Substitutions in a minibinder against a bacterial HARE-type helix-turn-helix protein

The target is a bacterial HTH HARE-type domain-containing protein. Its site is a mostly helical surface, bordered by loops and a strand, where polar and hydrophobic side chains lie among positively charged ones.

Target sequence: MATKKTTKKAPAKKVTKTTRAAKPDGKLSQLDAAVKVLGESGTPMTTKAMIEAMATKGYWTSPGGATPAQTLYSAILRELQKKGADARFTKVDRGQFTLKQ

Starting minibinder, 92 residues: GDDEFLEALDGSLSPAQAALIVARGFEDGMISRRVLARFVRRMGMPASLAERASSGREFLRILRREAPKYSPEFARLLDRVMDYARRAAANQ

Predicted complex (target, then binder):
Amino acid sequence: MATKKTTKKAPAKKVTKTTRAAKPDGKLSQLDAAVKVLGESGTPMTTKAMIEAMATKGYWTSPGGATPAQTLYSAILRELQKKGADARFTKVDRGQFTLKQ
Amino acid sequence: GDDEFLEALDGSLSPAQAALIVARGFEDGMISRRVLARFVRRMGMPASLAERASSGREFLRILRREAPKYSPEFARLLDRVMDYARRAAANQ
Repeated sequence: MATKKTTKKAPAKKVTKTTRAAKPDGKLSQLDAAVKVLGESGTPMTTKAMIEAMATKGYWTSPGGATPAQTLYSAILRELQKKGADARFTKVDRGQFTLKQ
Repeated sequence: GDDEFLEALDGSLSPAQAALIVARGFEDGMISRRVLARFVRRMGMPASLAERASSGREFLRILRREAPKYSPEFARLLDRVMDYARRAAANQ
């Protein structure tokens, strides 16, 4: 009769880091792509519209299952809060941004 | 989603600075009331405070009024950050 063993220990494994290889391969960061699409548009854009444009143009694409419009929104607001007049963006209407001139 | 929004605020921002961004996100319709509730819970306050907010501005008013009852340190930080933001806006 085989001895039953209950192990409460999961196999230990060494976790290796995994990083996205985005910037050196010619793709822009999310914020840099936002600057680019706003400059090309010349009009205010929501972060949802910016995400769609940058994906269509190949500047940046979202990982599956993410909410990139919310992520970009928070990133732009962090820059506005931290950099003030030096920020690259201006908020114009609810959820819309332009480049700071 | 909701957790990604709040995680993006971690690290370099104080809790009070994060509150301003959360309030603006709610004001602009970028985040849900669920995000407000999660933020409030992270600050040690009852999630019912998020249920009372009709807008991001009202959320900040509620936080300023209620925070001293639960976290005096957060309340002091919030007052400082809001005063700084008001002065910075006046200089622009």

The binder initially meets target Thr67, Gln70 and Ser74 with its first helix, and target Tyr73, Leu77, Arg78, Gln81, Lys91 and Arg94 with its second. All structures and binding outcomes described here are computed, not measured. Each candidate is built on and compared with the incumbent, the best design so far.

Candidate 1. p.Gln17Thr/p.Ile21Ser is predicted to be deleterious. In the incumbent's second helix, Gln17 hydrogen-bonds through its backbone to target Gln81, while Ile21 rests against target Leu77, Arg78 and Gln81. Serine would offer much less hydrophobic surface there, a plausible cost, although the new complex cannot be modelled reliably.

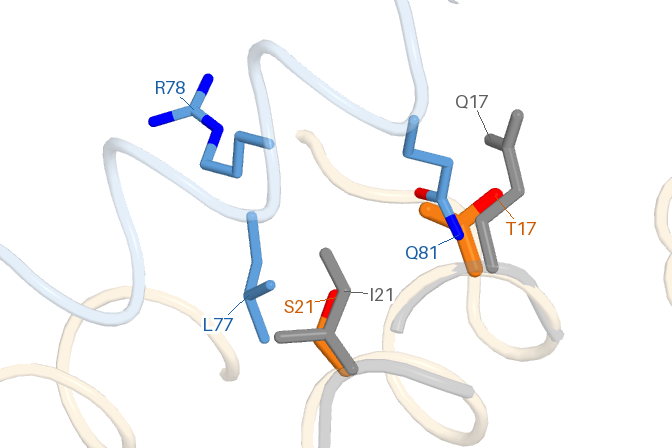
Binder p.Gln17Thr/p.Ile21Ser overlaid on the earlier pose near target Leu77, Arg78 and Gln81, with old side chains gray, new ones orange and target residues blue. Here and below, any dashes link polar atoms that lie close in one sampled model; the text counts only contacts that most of the models share.

Candidate 2. p.Glu27Arg/p.Asp28Ser/p.Met30Ala scores below the incumbent. Binder Glu27 and Asp28 form salt bridges with target Arg94 and Lys91, respectively, and Met30, in the following loop, covers target Ala69, Gln70 and Tyr73. The candidate's placement is uncertain, but it probably sacrifices both charge complementarity and packing.

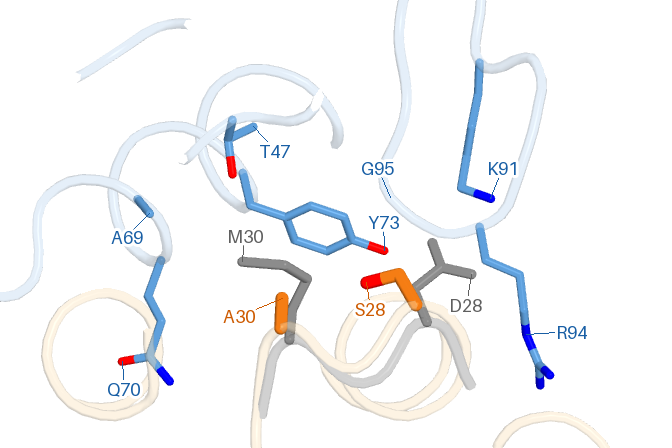
Binder p.Asp28Ser/p.Met30Ala overlaid on the earlier pose, with target Gln70, Tyr73, Lys91 and Arg94.

Candidate 3. With p.Asp2Gln/p.Met30Leu, predicted affinity decreases. Binder Asp2, in the first helix, only grazes target Gln70. Leucine keeps position 30 hydrophobic, but its branched shape may fit beside target Tyr73 less well than flexible methionine. Without a dependable model, the lost negative charge also remains a possible cause.

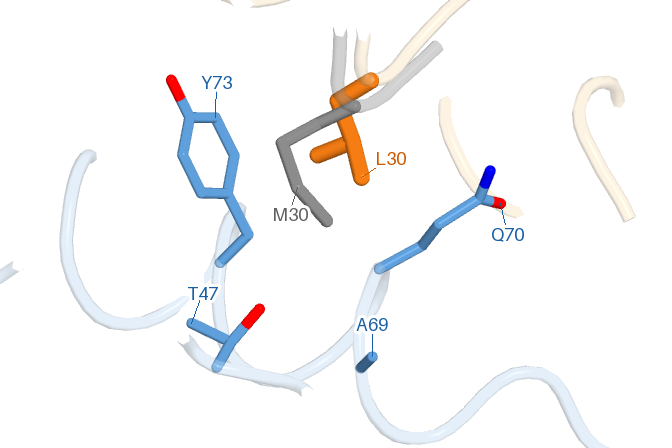
Binder p.Met30Leu beside target Thr47, Ala69, Gln70 and Tyr73.

Candidate 4. p.Gly25Ala/p.Arg86Glu is predicted to be beneficial and becomes the incumbent. Binder Gly25, in the second helix, scarcely reaches target Tyr73, whereas alanine sits against it and generally favors a helix too. Position 86, in the sixth helix, makes no lasting target contact in either form. Binder Phe5 loses its contact with target Tyr73, and binder Gly1 its hydrogen bond to target Thr67. The added methyl is a plausible contributor, but neither substitution is tested alone.

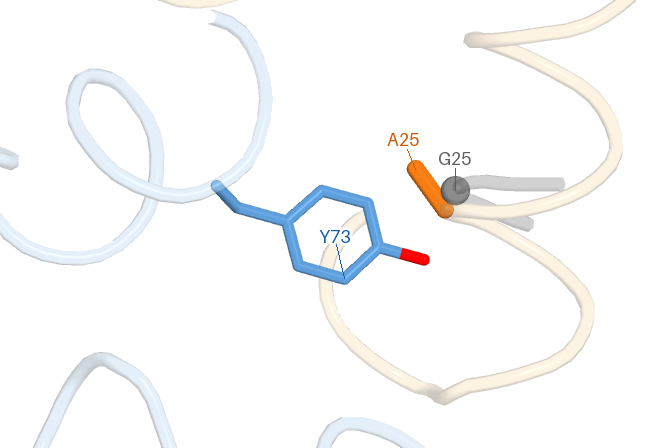
Binder p.Gly25Ala beside target Tyr73.

Candidate 5. p.Glu4Asp/p.Ala8Phe/p.Ile31Phe greatly underperforms in silico. Binder Glu4 hydrogen-bonds to target Thr67, which the shorter aspartate may struggle to reach. Binder Ala8 lightly brushes target Ser74 and Arg78, as loop residue Ile31 does target Gln70. Phenyl rings may crowd these margins, though no trustworthy arrangement emerges to show it.

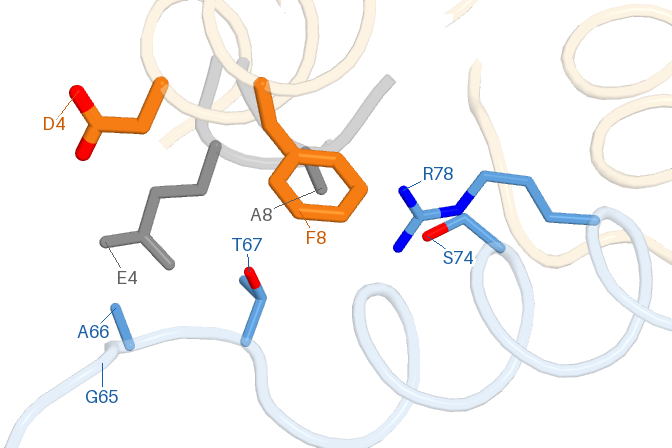
Binder p.Glu4Asp/p.Ala8Phe overlaid on the earlier pose, with target Ala66, Thr67, Ser74 and Arg78.

Candidate 6. p.Ile21Val/p.Asp28Leu is expected to reduce affinity sharply. Besides pairing with target Lys91, the incumbent's Asp28 hydrogen-bonds to target Tyr73 and the backbone of target Gly95. A leucine side chain can do none of this, and valine trims the binder's contact surface near target Leu77. Both explanations rest on the incumbent, since the candidate's binding mode is unresolved.

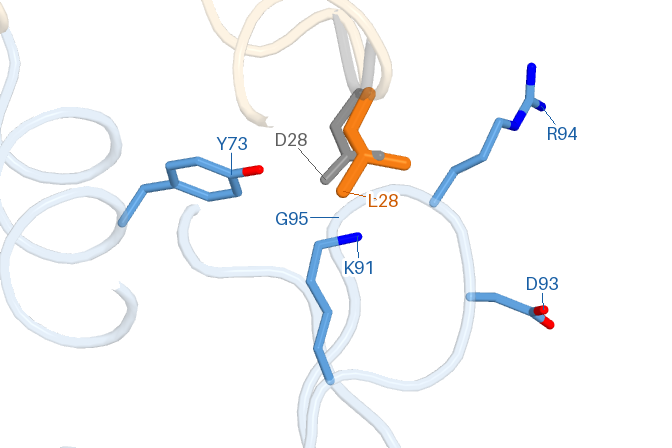
Binder p.Asp28Leu overlaid on the earlier pose, with target Tyr73, Lys91, Arg94 and Gly95.

Candidate 7. p.Leu20Ile/p.Ala25Ile scores below the incumbent. Binder Leu20 has only marginal contact with target Gln81, while Ala25 lies against target Tyr73. Isoleucine may be too bulky at position 25, and its beta-branching may suit the second helix less well at either position. The new contacts cannot be assigned with confidence.

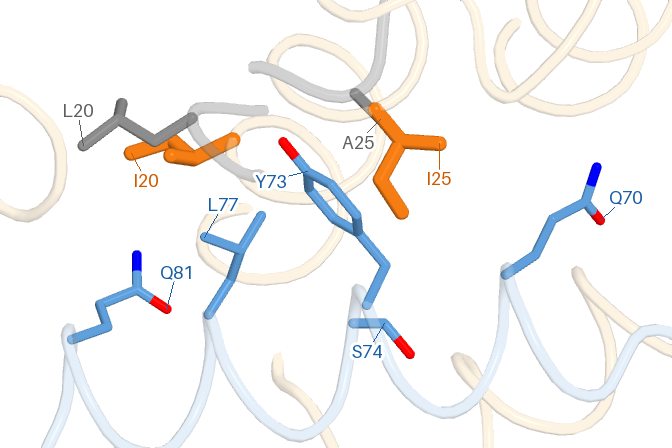
Binder p.Leu20Ile/p.Ala25Ile near target Tyr73, Ser74, Leu77 and Gln81.

Candidate 8. Predicted affinity decreases steeply with p.Ala25Phe/p.Asp28Leu. No reliable complex results, but the incumbent suggests why: a large ring must fit where a methyl meets target Tyr73, and leucine again removes the carboxylate that engages target Tyr73, Lys91 and Gly95.

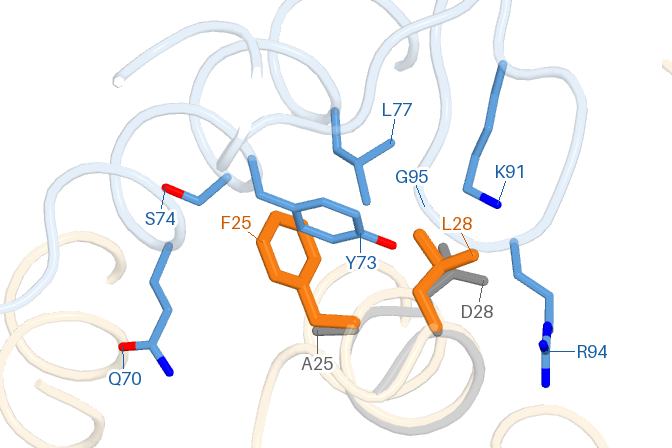
Binder p.Ala25Phe/p.Asp28Leu overlaid on the earlier pose, with target Tyr73, Leu77, Lys91 and Gly95.

Candidate 9. p.Glu4Phe/p.Ser12Asn/p.Asp28Glu is predicted to be strongly deleterious. In the incumbent's first helix, Glu4 and Ser12 hydrogen-bond to target Thr67 and Arg78, respectively, and phenylalanine has no polar group to offer. Glutamate preserves the charge at binder position 28 but may overshoot aspartate's partners. With three substitutions and an uncertain pose, this only hints that the acid's length matters.

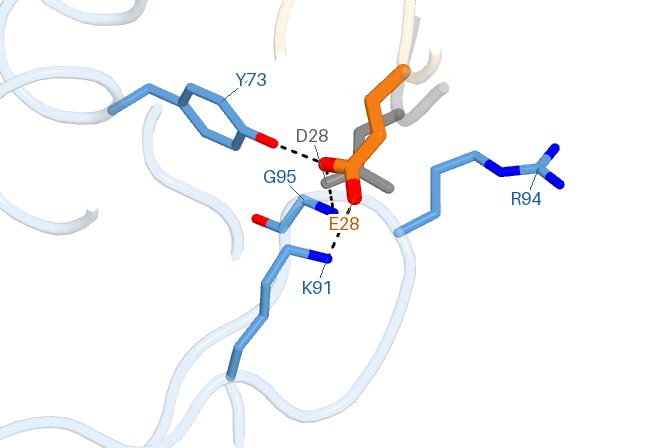
Binder p.Asp28Glu among target Tyr73, Lys91, Arg94 and Gly95.

Candidate 10. p.Ala8Glu/p.Arg24Glu scores far above the incumbent and replaces it. Where alanine made only glancing contact, binder Glu8 hydrogen-bonds to target Thr71 and Ser74 and, through its backbone, to target Arg78. Binder Glu24 keeps arginine's backbone bond to target Tyr73 and contact with target Leu77, and adds a salt bridge to target Lys91. Acids plausibly suit this basic, hydroxyl-bearing surface, though their shares of the gain cannot be separated. Elsewhere, binder Gly1 and Asp2 gain hydrogen bonds to target Thr67 and Gln70, respectively, while binder Leu13 leaves target Arg78 and binder Gln17 loses its backbone bond to target Gln81.

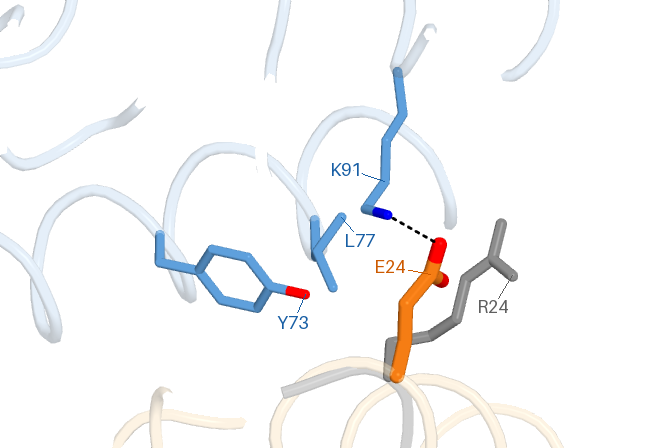
Binder p.Arg24Glu beside target Tyr73, Leu77 and Lys91.

Candidate 11. p.Glu7Arg/p.Leu13Ile/p.Met43Arg is expected to enhance affinity, and all three substitutions are carried forward. In the loop after the binder's first helix, Leu13 lies against target Gln81, whereas Ile13 meets target Arg78. Binder Gln17 recovers its backbone bond to target Gln81, and binder Asp2 loses its backbone bond to target Gln70. Positions 7 and 43, in the first and third helices, have no persistent target contact before or after. A better-seated loop is therefore a reasonable, though unisolated, explanation.

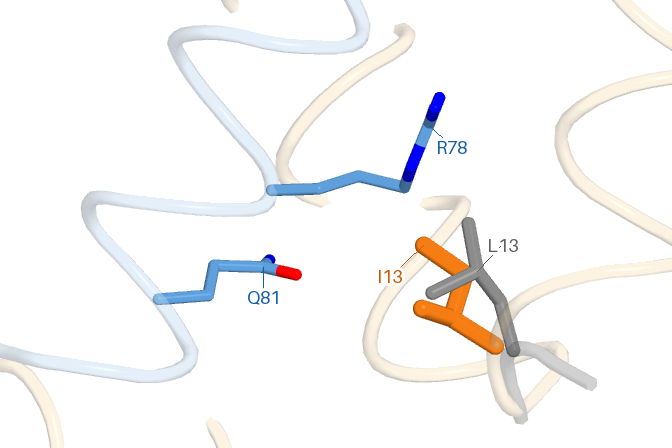
Binder p.Leu13Ile near target Arg78 and Gln81, with the old binder overlaid on the new pose.

Candidate 12. p.Glu24Ala/p.Asp28Tyr underperforms in silico by a wide margin. Both binder acids pair with target Lys91 in the incumbent, and neither replacement is charged. Tyrosine may also be too large for the space beside target Tyr73 and Gly95, although the candidate cannot be placed with any certainty.

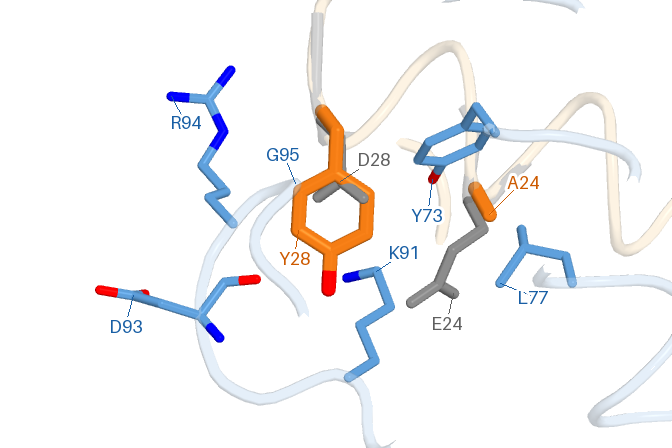
Binder p.Glu24Ala/p.Asp28Tyr overlaid on the earlier pose, with target Tyr73, Leu77, Lys91 and Arg94.

Candidate 13. A large decrease in predicted affinity follows p.Gln17Phe/p.Ala25Phe/p.Val40Phe. Aromatic rings replace the binder's polar neighbor of target Gln81 and its small neighbor of target Tyr73. Binder Val40, in the third helix, has no sustained target contact, so any effect there may act through the fold. Crowding is plausible, but the modelled complex is too uncertain to confirm it.

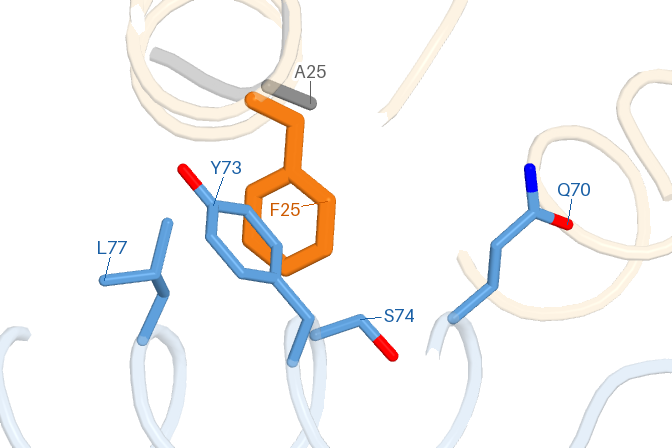
Binder p.Ala25Phe overlaid on the earlier pose, with target Gln70, Tyr73, Ser74 and Leu77.

Candidate 14. p.Ser12Asp/p.Gln17Thr scores far below the incumbent. Binder Ser12 rests against target Arg78, but Asp12 makes no stable target contact despite its complementary charge. Binder Thr17 still touches target Gln81 but lacks the backbone hydrogen bond. Either loss may contribute, and placing an acid near an arginine evidently does not guarantee a salt bridge.

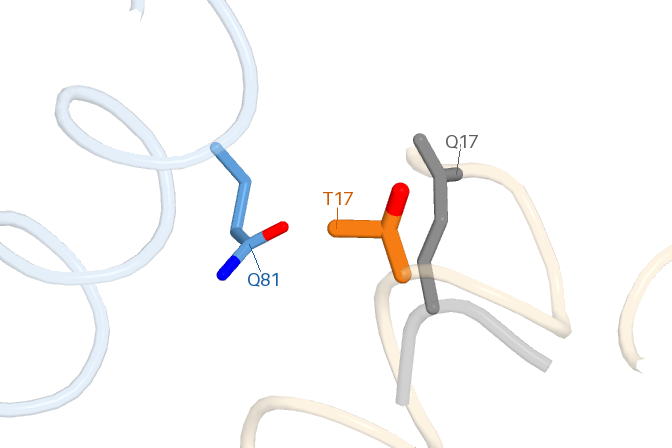
Binder p.Gln17Thr beside target Gln81.

Candidate 15. p.Gly1Pro/p.Glu24Asn/p.Ala25Ile is expected to reduce affinity greatly. At the binder's amino terminus, proline loses glycine's backbone bond to target Thr67. Binder Asn24 retains the contacts with target Tyr73 and Leu77 but not the salt bridge to target Lys91. Binder Ile25 reaches target Gln70 as well as Tyr73. Meanwhile, binder Ile21 shifts from target Gln81 to Ser74, binder Gln17 loses its backbone bond, and binder Ser12 gains a hydrogen bond to target Arg78. The added contacts apparently fail to offset the lost ones.

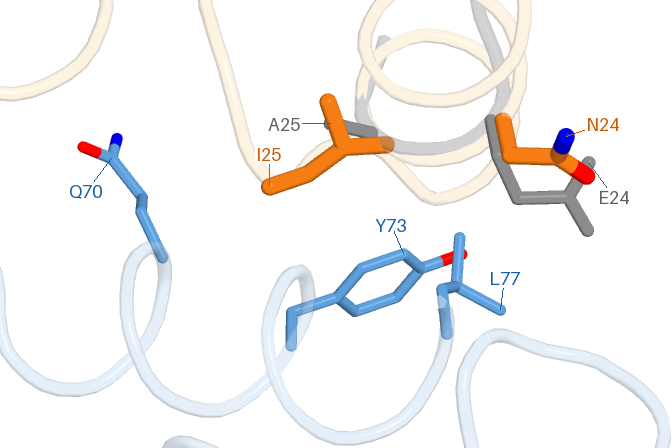
Binder p.Glu24Asn/p.Ala25Ile near target Gln70, Tyr73 and Leu77, with the old binder overlaid on the new pose.

Candidate 16. p.Asp28Trp/p.Met30Asn is predicted to be highly deleterious. Tryptophan cannot reproduce the charged hydrogen-bond network of binder Asp28, and asparagine is shorter and more polar than the methionine covering target Ala69, Gln70 and Tyr73. These costs are inferred, as the candidate has no well-defined docking geometry.

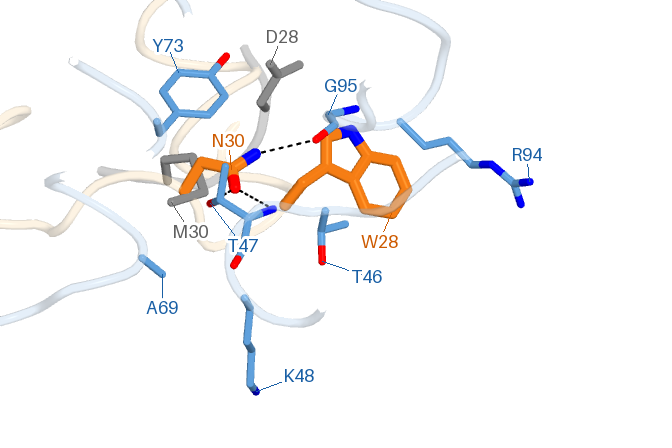
Binder p.Asp28Trp/p.Met30Asn near target Thr47, Ala69, Tyr73, Arg94 and Gly95.

The best design overall is candidate 11, which carries p.Glu7Arg/p.Ala8Glu/p.Leu13Ile/p.Arg24Glu/p.Gly25Ala/p.Met43Arg/p.Arg86Glu. It scores far above the starting design, and its interface is predicted with confidence.

Final sequence: GDDEFLRELDGSISPAQAALIVAEAFEDGMISRRVLARFVRRRGMPASLAERASSGREFLRILRREAPKYSPEFARLLDRVMDYAERAAANQ

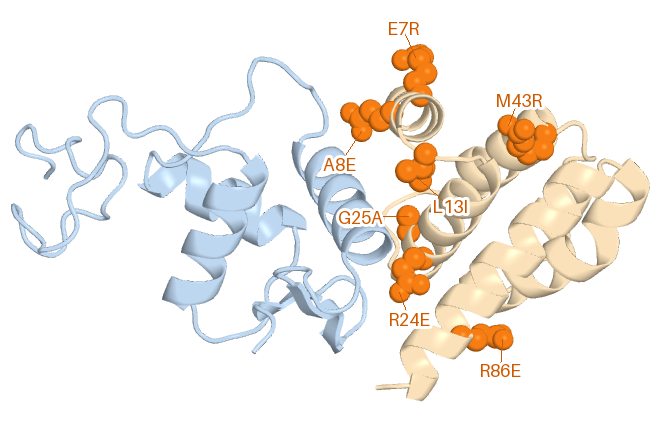
The final complex, with the target pale blue, the binder pale orange and side chains that differ from the start as orange spheres.

The predictions favor a binder whose second helix and following loop surround target Tyr73 and present acids to target Lys91. That means aspartate at binder position 28, glutamate at 24, a small alanine at 25 and flexible methionine at 30. Along the target helix, binder Ile21 and Ile13 supply hydrophobic contact around target Leu77 and Arg78, binder Ser12 adjoins that arginine, and binder Gln17 holds target Gln81. Binder Gly1 and Phe5 engage target Thr67, Gln70 and Ser74. Glutamate at binder position 8 accompanies the largest predicted gain, although its hydrogen bonds are not among the final model's main contacts.

The predictions disfavor candidates that replace binder Asp28, even with glutamate, neutralize Glu24, put a bulky residue at 25, shrink Ile21, or exchange Glu4, Ser12, Gln17 or Met30. Because every candidate combines substitutions, these preferences are best supported where they recur, above all in keeping a short acid at position 28 and a small side chain at position 25.